Engineer: A phenylalanine on a target helix sits among hydrophobic and acidic neighbours. The target is a mycobacterial YCII-related domain-containing protein, and the binder an antibody Fv, numbered sequentially along each chain.

Target: MSTSAHQSALGVGHEVLYFVFSELAGQEPDAIFARLDDHLKFLSQLSSDGILVMGGPLETAEGANSGNGIYVVRAESLAAAEQIVARDPLHQSGIRIPRVNRWNRKKDWSTLPGPGERPWSS

Starting design: VH: QVQLLESGGKLVKPGGSLRLSCAASGFDFDYFAMIWIRQAPGKGLEWISYISDDGSEKIYADSLMGRFTISRDNAKNSLYLQMNSLRTEDTAVYYCARVPEMSISKDSRLRLINHWGQGTLVTVSS VL: DIVMTQSPLSLPVTPGEPASISCRSSQSLLNDKGKNLLEWYLQKPGQSPQLLIYLNKPANSGVPDRFSGSGSGTDFTLKISRVEAEDAGVYYCMQSLQMPLTFGGGTKVEIK

Predicted starting complex, target first:
């Protein structure tokens, strides 16, 4: 049985999601405010549609706003996730550039494999 | 749609008390600092109070002389202003407003007032 | 407290003409990163204020290109390159460098 777009190669104890790292494209962090409401409206719509799983802004080690953020979406494929993420007003304006990765989220940590048994632990 | 809806403004006698409410919707209320600003009839804008996103920091204009208390209930998406010992000079439209904040250095923070409610009129008169 | 002074108090403008509003602070609004912590707000007749300009740049995608901010330190200007009827209202500057947050007295722009 081939792995479906929603099924992790690591088995049923994992689910496939898409992790978005949304990084400033060389502007200073204050540039975010020019599109903040557009961006929050976009994320709210994704949440209402059952697409947005989680997200939020990142801080520097000193506790300042980095201007970067992360969020996690559900999608049929990496290409579909990239199409969703391209609609983010912060990406469309060029203030941020996204990096999207397929993420094999482990759902239950109560039964971890032993050392050396699991490919994802490398 | 970001919405901020103030309520509770009415006619009150000097020395009286009044509680204003601000209902927030269309955004994650607990991620934002909030403020109250007032505008006396025909006058300019005056900031009165600030509350941080988690409610741990509250700041008041000195002109209030300790008569007002800002609070929030993040579970109810609500901001409040308790006003005591009201005076005729407190007559104003009271606005709640959302304040996105960004720490840009250890000593510096950018604060914007990017959404304002419709306002509620408080009249203090004999 | 940082005192904010605006001029003029009233500014009648013919549609299509430029408008310029001055704001002066009692002390420098530059922070430790060289940013001028000054914002501009517009209160249209019968409405609550709305944010137009932060750090001398448009506050959101809805702010028309005809609005621009300039200045540094203690002297700031809001310019409207070609005033339209919808631009009527009272313009306020505000410093956000420190608490208490303080506003200028306002400039009423009237369309003749």
């Amino acid at each position: 049985m081939s792995t479906s777009a929603h099924q992790s190669a690591l088995g049923v104890g994992h689910e496939v999601l898409y992790f978005v790292f949304s990084e400033l494209a060389g502007q200073e962090p204050d540039a975010i405010f020019a599109r903040l409401d557009d961006h929050l409206k976009f994320l709210s719509q994704l949440s209402s549609d059952g697409i947005l799983v989680m997200g939020g802004p990142l801080e520097t080690a000193e506790g300042a706003n980095s201007g970067n953020g992360i969020y996690v979406v559900r999608a049929e494929s990496l290409a579909a996730a990239e199409q969703i993420v391209a609609r983010d007003p912060l990406h469309q304006s060029g203030i941020r550039i996204p990096r999207v990765n397929r993420w094999n989220r482990k759902k239950d940590w109560s039964t971890l494999p032993g050392p050396g048994e699991r490919p994802w632990s490398s | 749609q970001v919405q901020l809806l103030e309520s509770g403004g009415k006619l009150v006698k000097p020395g009286g008390s009044l509680r204003l409410s601000c209902a927030a919707s269309g955004f994650d209320f607990d991620y934002f600092a909030m403020i109250w600003i007032r505008q006396a009839p025909g006058k300019g804008l005056e900031w009165i109070s600030y509350i941080s996103d988690d409610g741990s920091e509250k700041i008041y204009a000195d002109s209030l002389m300790g008569r007002f208390t800002i609070s929030r209930d993040n579970a109810k998406n609500s901001l409040y202003l308790q006003m005591n010992s009201l005076r005729t000079e407190d007559t104003a439209v009271y606005y709640c407003a959302r304040v996105p904040e960004m720490s840009i250095s250890k000593d510096s923070r950018l604060r914007l007032i990017n959404h304002w409610g419709q306002g509620t009129l408080v009249t203090v008169s004999s | 407290d940082i005192v904010m002074t605006q001029s003029p108090l009233s500014l009648p403008v013919t549609p299509g003409e430029p408008a310029s509003i001055s704001c002066r602070s009692s002390q420098s609004l530059l922070n430790d990163k060289g940013k001028n912590l000054l914002e501009w707000y517009l209160q249209k007749p019968g409405q609550s204020p709305q944010l137009l300009i932060y750090l001398n740049k448009p506050a959101n995608s809805g702010v028309p290109d005809r609005f621009s901010g300039s200045g540094s330190g203690t002297d700031f200007t809001l310019k409207i390159s070609r005033v339209e009827a919808e631009d009527a209202g009272v313009y306020y500057c505000m410093q956000s460098l420190q608490m208490p947050l303080t506003f200028g007295g306002g400039t009423k722009v009237e369309i003749k």

Analyst: That is target F33, initially met by heavy-chain P100, M102, L110 and L112 and light-chain Y54. All structures and outcomes here are computed, with no binding measured.

Engineer: Would heavy-chain D28->V in CDR-H1 change binding?

Analyst: Yes, it is predicted to strengthen. Aspartate has no stable contact, whereas valine rests against target L40 and K41, probably suiting their nonpolar carbons. The pose shifts: heavy-chain Y31 reaches target L36 and L40, and the heavy-chain G26 backbone hydrogen-bonds to target K41, though heavy-chain H115 releases target D37. This mutant becomes the working design.

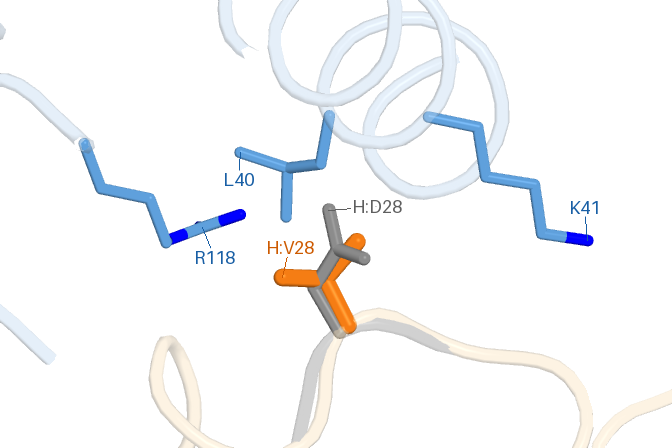
Heavy-chain D28->V near target L40 and K41, with the old side chain gray, the new orange and target residues blue. The close-ups each come from a single predicted structure, whose polar contacts are dashed; some don't hold up in repeat predictions, and the text doesn't count them.

Engineer: Is the heavy-chain Y31->F + S103->W mutant stronger or weaker than the working design?

Analyst: Neither, as modelled, so it is set aside. Position 31 keeps target L40 but loses L36. In CDR-H3, tryptophan adds contact with target A64 and preserves the backbone hydrogen bond to N65, which needs no particular side chain.

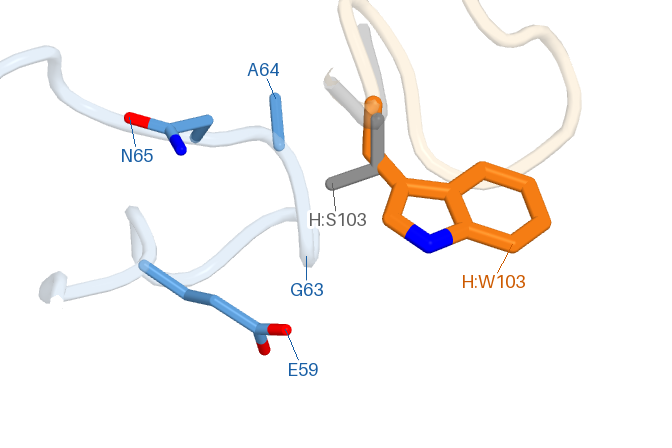
Heavy-chain S103->W beside target G63, A64 and N65.

Engineer: So if I introduce heavy-chain F32->I + L112->P, does binding go down?

Analyst: Yes, predicted binding drops, and neither edit stays. In CDR-H1, phenylalanine lies against target L36 and L40, which the shorter isoleucine only grazes. Proline still meets target F33 but could distort CDR-H3, so either edit may be responsible.

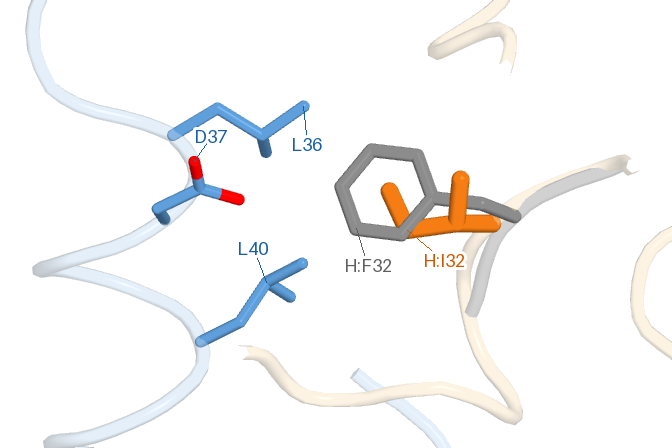
Heavy-chain F32->I with target L36, D37 and L40.

Engineer: Would heavy-chain E101->V + light-chain Y54->L make a difference?

Analyst: Yes, the mutant is expected to bind far more weakly and is discarded. Position 101 loses a faint touch on target F33. The framework tyrosine lies against target D30 and hydrogen-bonds to it; leucine, lacking a hydroxyl, meets target F33 instead. The pose shifts, loosening CDR-H1 contacts, but the edits' effects cannot be separated.

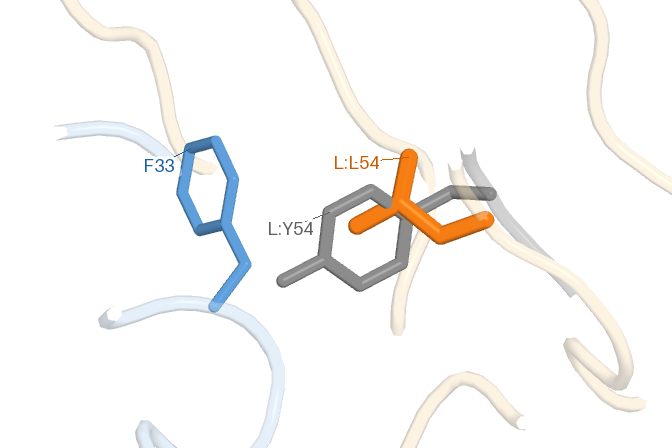
Light-chain Y54->L near target F33, with the old binder overlaid on the new pose.

Engineer: Which describes heavy-chain S52->N + light-chain N60->S, stronger or weaker?

Analyst: Stronger, by prediction, and both edits join the working design. Neither position, in CDR-H2 and CDR-L2 respectively, holds the target before or after, so contacts don't explain the gain.

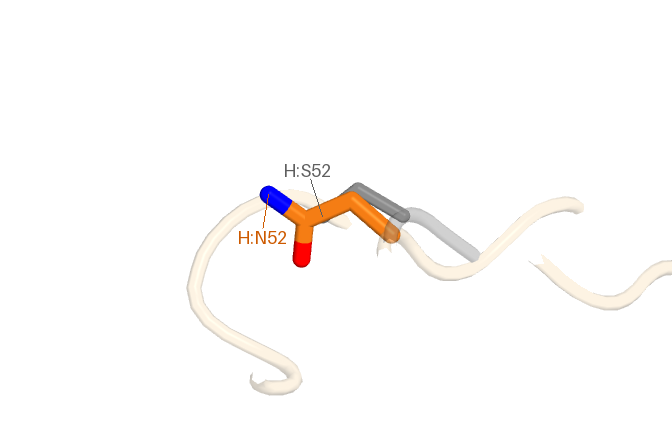
Heavy-chain S52->N, with no target residue near enough to draw.

Engineer: Does binding go down with heavy-chain F27->W?

Analyst: Yes, sharply in the prediction, so phenylalanine stays. It only brushes target D37 and K41, and tryptophan has no stable contact. Heavy-chain S103 also loses hydrogen bonds to the backbone of target G63 and N65. Perhaps the larger ring disturbs how CDR-H1 sits, with effects reaching CDR-H3.

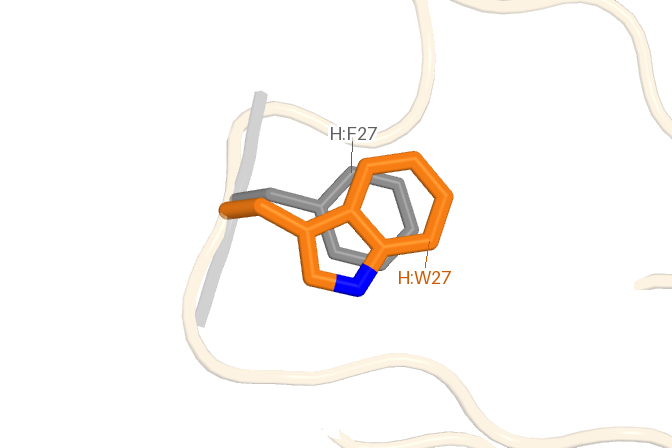
Heavy-chain F27->W, with the old binder overlaid on the new pose and no target residue near enough to draw.

Engineer: Would heavy-chain S105->I + light-chain K35->R alter binding?

Analyst: Yes, modelled binding weakens, and both are dropped. Position 105 skims target E62, G63 and A64 either way, and arginine keeps lysine's salt bridge from CDR-L1 to target E28. Heavy-chain S103 trades its hydrogen bond to target G63 for contact with A64, but the cause is unclear.

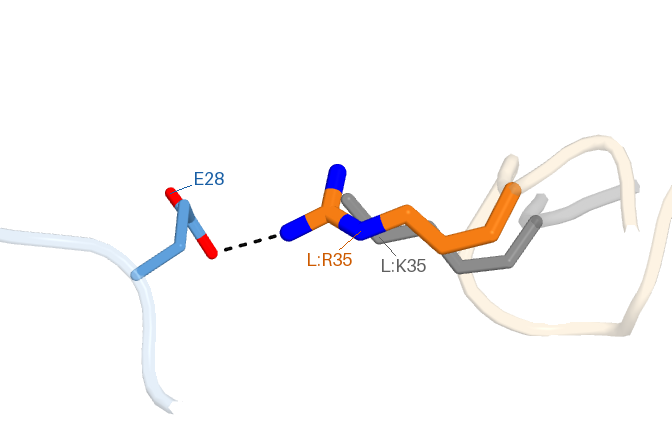
Light-chain K35->R beside target E28.

Engineer: Is the light-chain Y54->D mutant stronger or weaker?

Analyst: Far weaker, as computed, so tyrosine stays. Aspartate loses the hold on target D30, and the salt bridges from light-chain K35 to target E28 and light-chain K57 to target D30 vanish. Like leucine, it probably cannot replace tyrosine's reach and hydroxyl, and its charge may repel this acidic patch.

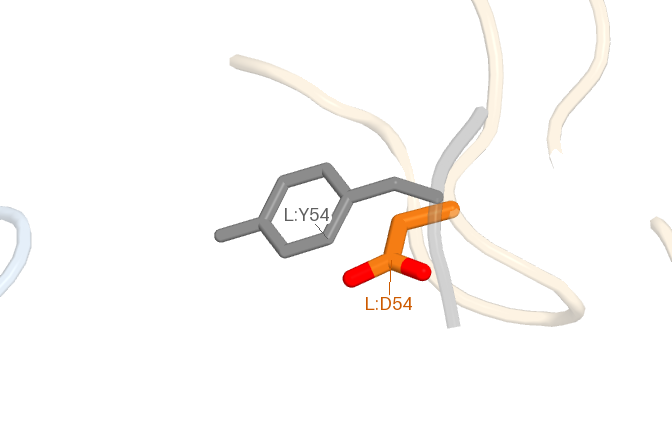
Light-chain Y54->D, with the old binder overlaid on the new pose and no target residue near enough to draw.

Engineer: If I introduce heavy-chain F32->Y + M102->A, does binding fall?

Analyst: Yes, the predicted fall is large, and the working design stands. Tyrosine retains target L36 and L40 and adds a hydrogen bond to D37. Methionine's long, flexible chain nestles among target P29, D30, I32, F33 and N65, whereas alanine just grazes F33. That lost packing is the likelier cause, though it isn't isolated.

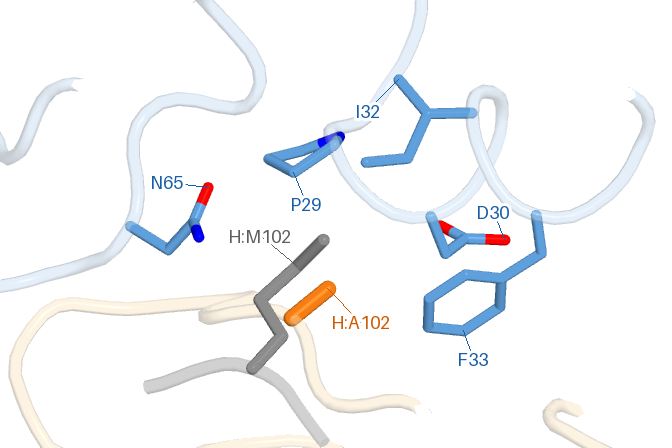
Heavy-chain M102->A among target P29, D30, I32, F33 and N65.

Engineer: Would heavy-chain V28->E bind any differently?

Analyst: Yes, much more weakly in the prediction, so valine remains. Glutamate leaves target L40 and K41, forming no salt bridge with the lysine. The pose shifts, and heavy-chain G26 and Y31 lose their contacts. As with the original aspartate, an acid seems unsuited to this nonpolar surface.

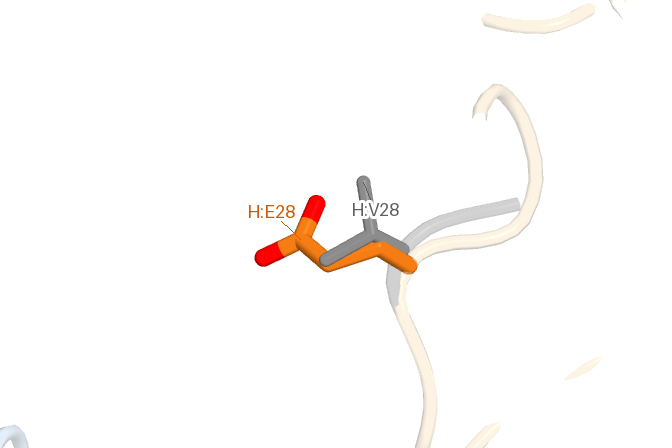
Heavy-chain V28->E, with the old binder overlaid on the new pose and no target residue near enough to draw.

Engineer: Is heavy-chain V28->W + I104->L stronger or weaker?

Analyst: Far weaker, as modelled, and it isn't kept. Tryptophan swaps target L40 and K41 for L43, S44 and L52, and the shifted pose strips heavy-chain Y31 and F32 from target L36. Position 104 brushes target A64 either way. Excess bulk at 28 is the more plausible explanation.

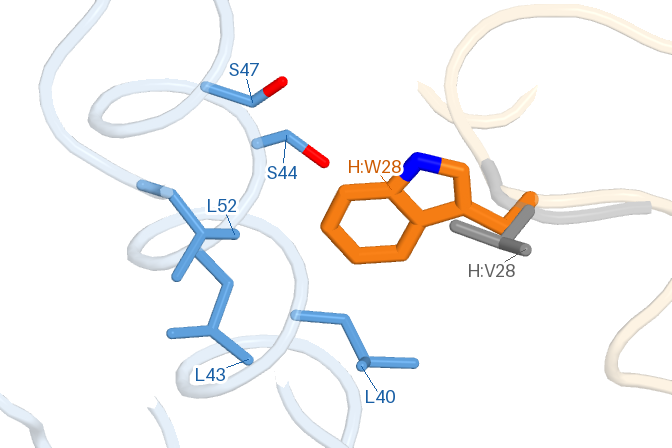
Heavy-chain V28->W near target L40, L43, S44 and L52, with the old binder overlaid on the new pose.

Engineer: Does heavy-chain P100->G + S105->T lower binding?

Analyst: No, predicted binding holds steady, and the working design is unchanged. Glycine gives up most of proline's contact with target F33, while threonine, like serine, only skims the target loop around A64. Neither original side chain seems essential.

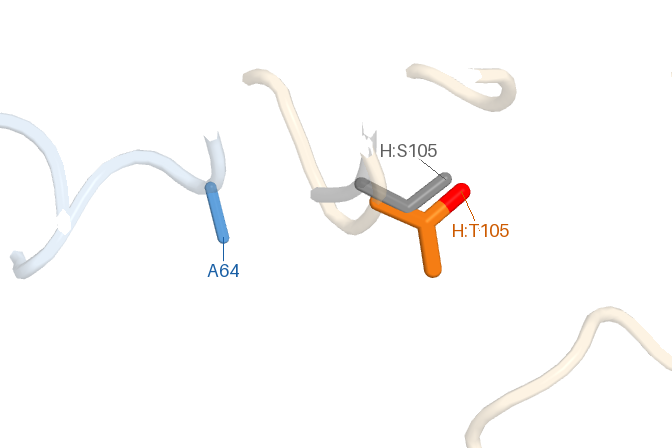
Heavy-chain S105->T near target A64.

Engineer: Would heavy-chain I104->L + N114->D change binding?

Analyst: Yes, it is predicted to strengthen, and both CDR-H3 edits enter the working design. Leucine still just brushes target A64, and position 114 has no stable contact either way. Heavy-chain K106 gains a backbone hydrogen bond with target E62, while light-chain K35 loses target E28. The loop may settle differently, but neither edit can be credited alone.

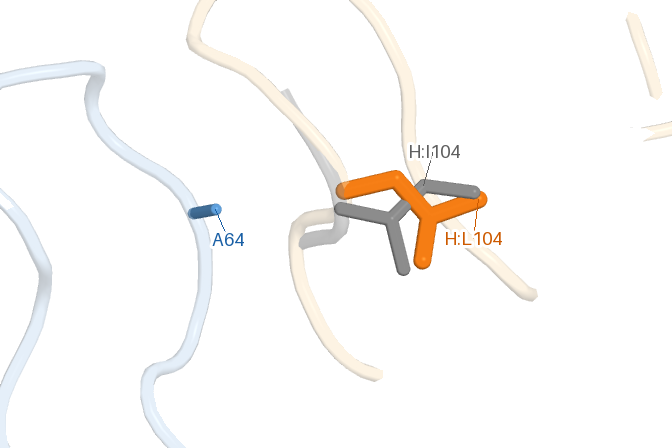
Heavy-chain I104->L near target A64.

Engineer: Is heavy-chain V28->I + S105->N stronger or weaker?

Analyst: Neither; the mutant is predicted to be equivalent and isn't adopted. Isoleucine, also branched and nonpolar, keeps target L40 and K41. Asparagine skims the same target loop as serine, and light-chain K35 regains target E28 without evident benefit.

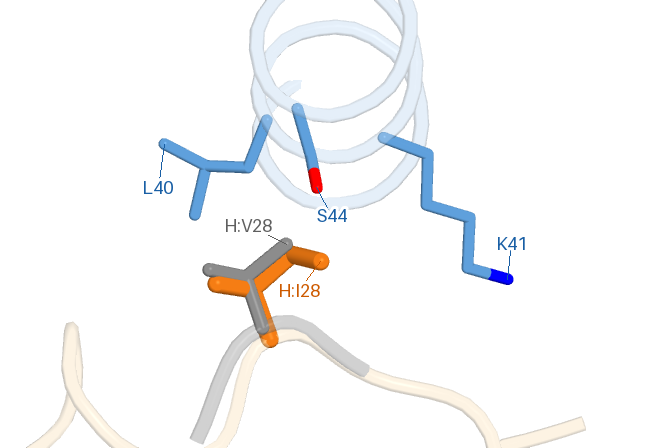
Heavy-chain V28->I with target L40, K41 and S44.

Engineer: Which design is best overall?

Analyst: The one with heavy-chain D28->V + S52->N + I104->L + N114->D and light-chain N60->S. It is predicted to bind far more strongly than the start, with a confidently modelled interface.

Final design: VH: QVQLLESGGKLVKPGGSLRLSCAASGFVFDYFAMIWIRQAPGKGLEWISYINDDGSEKIYADSLMGRFTISRDNAKNSLYLQMNSLRTEDTAVYYCARVPEMSLSKDSRLRLIDHWGQGTLVTVSS VL: DIVMTQSPLSLPVTPGEPASISCRSSQSLLNDKGKNLLEWYLQKPGQSPQLLIYLNKPASSGVPDRFSGSGSGTDFTLKISRVEAEDAGVYYCMQSLQMPLTFGGGTKVEIK

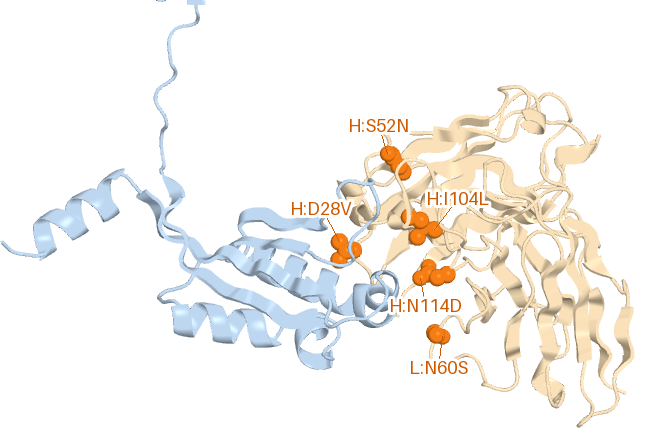
The final complex, target pale blue and binder pale orange, with side chains differing from the start as orange spheres.

Engineer: What does this target want from a binder?

Analyst: The predictions favor a compact, branched hydrophobe at heavy-chain 28 against target L40 and K41, with heavy-chain Y31 and F32 covering target L36 and L40. Around target F33, they favor a long nonpolar side chain like heavy-chain M102, flanked by L110 and L112. Target D30 is served by light-chain Y54's ring and hydroxyl and K57's charge, and target D37 by heavy-chain R98. Heavy-chain S103 and K106 hydrogen-bond to the target's loop backbone from E62 to N65.

They disfavor acids at heavy-chain 28 or light-chain 54, and tryptophan at heavy-chain 27. Less certainly, since these edits come paired, they disfavor tryptophan at heavy-chain 28, smaller side chains at heavy-chain 32 or 102, and leucine at light-chain 54.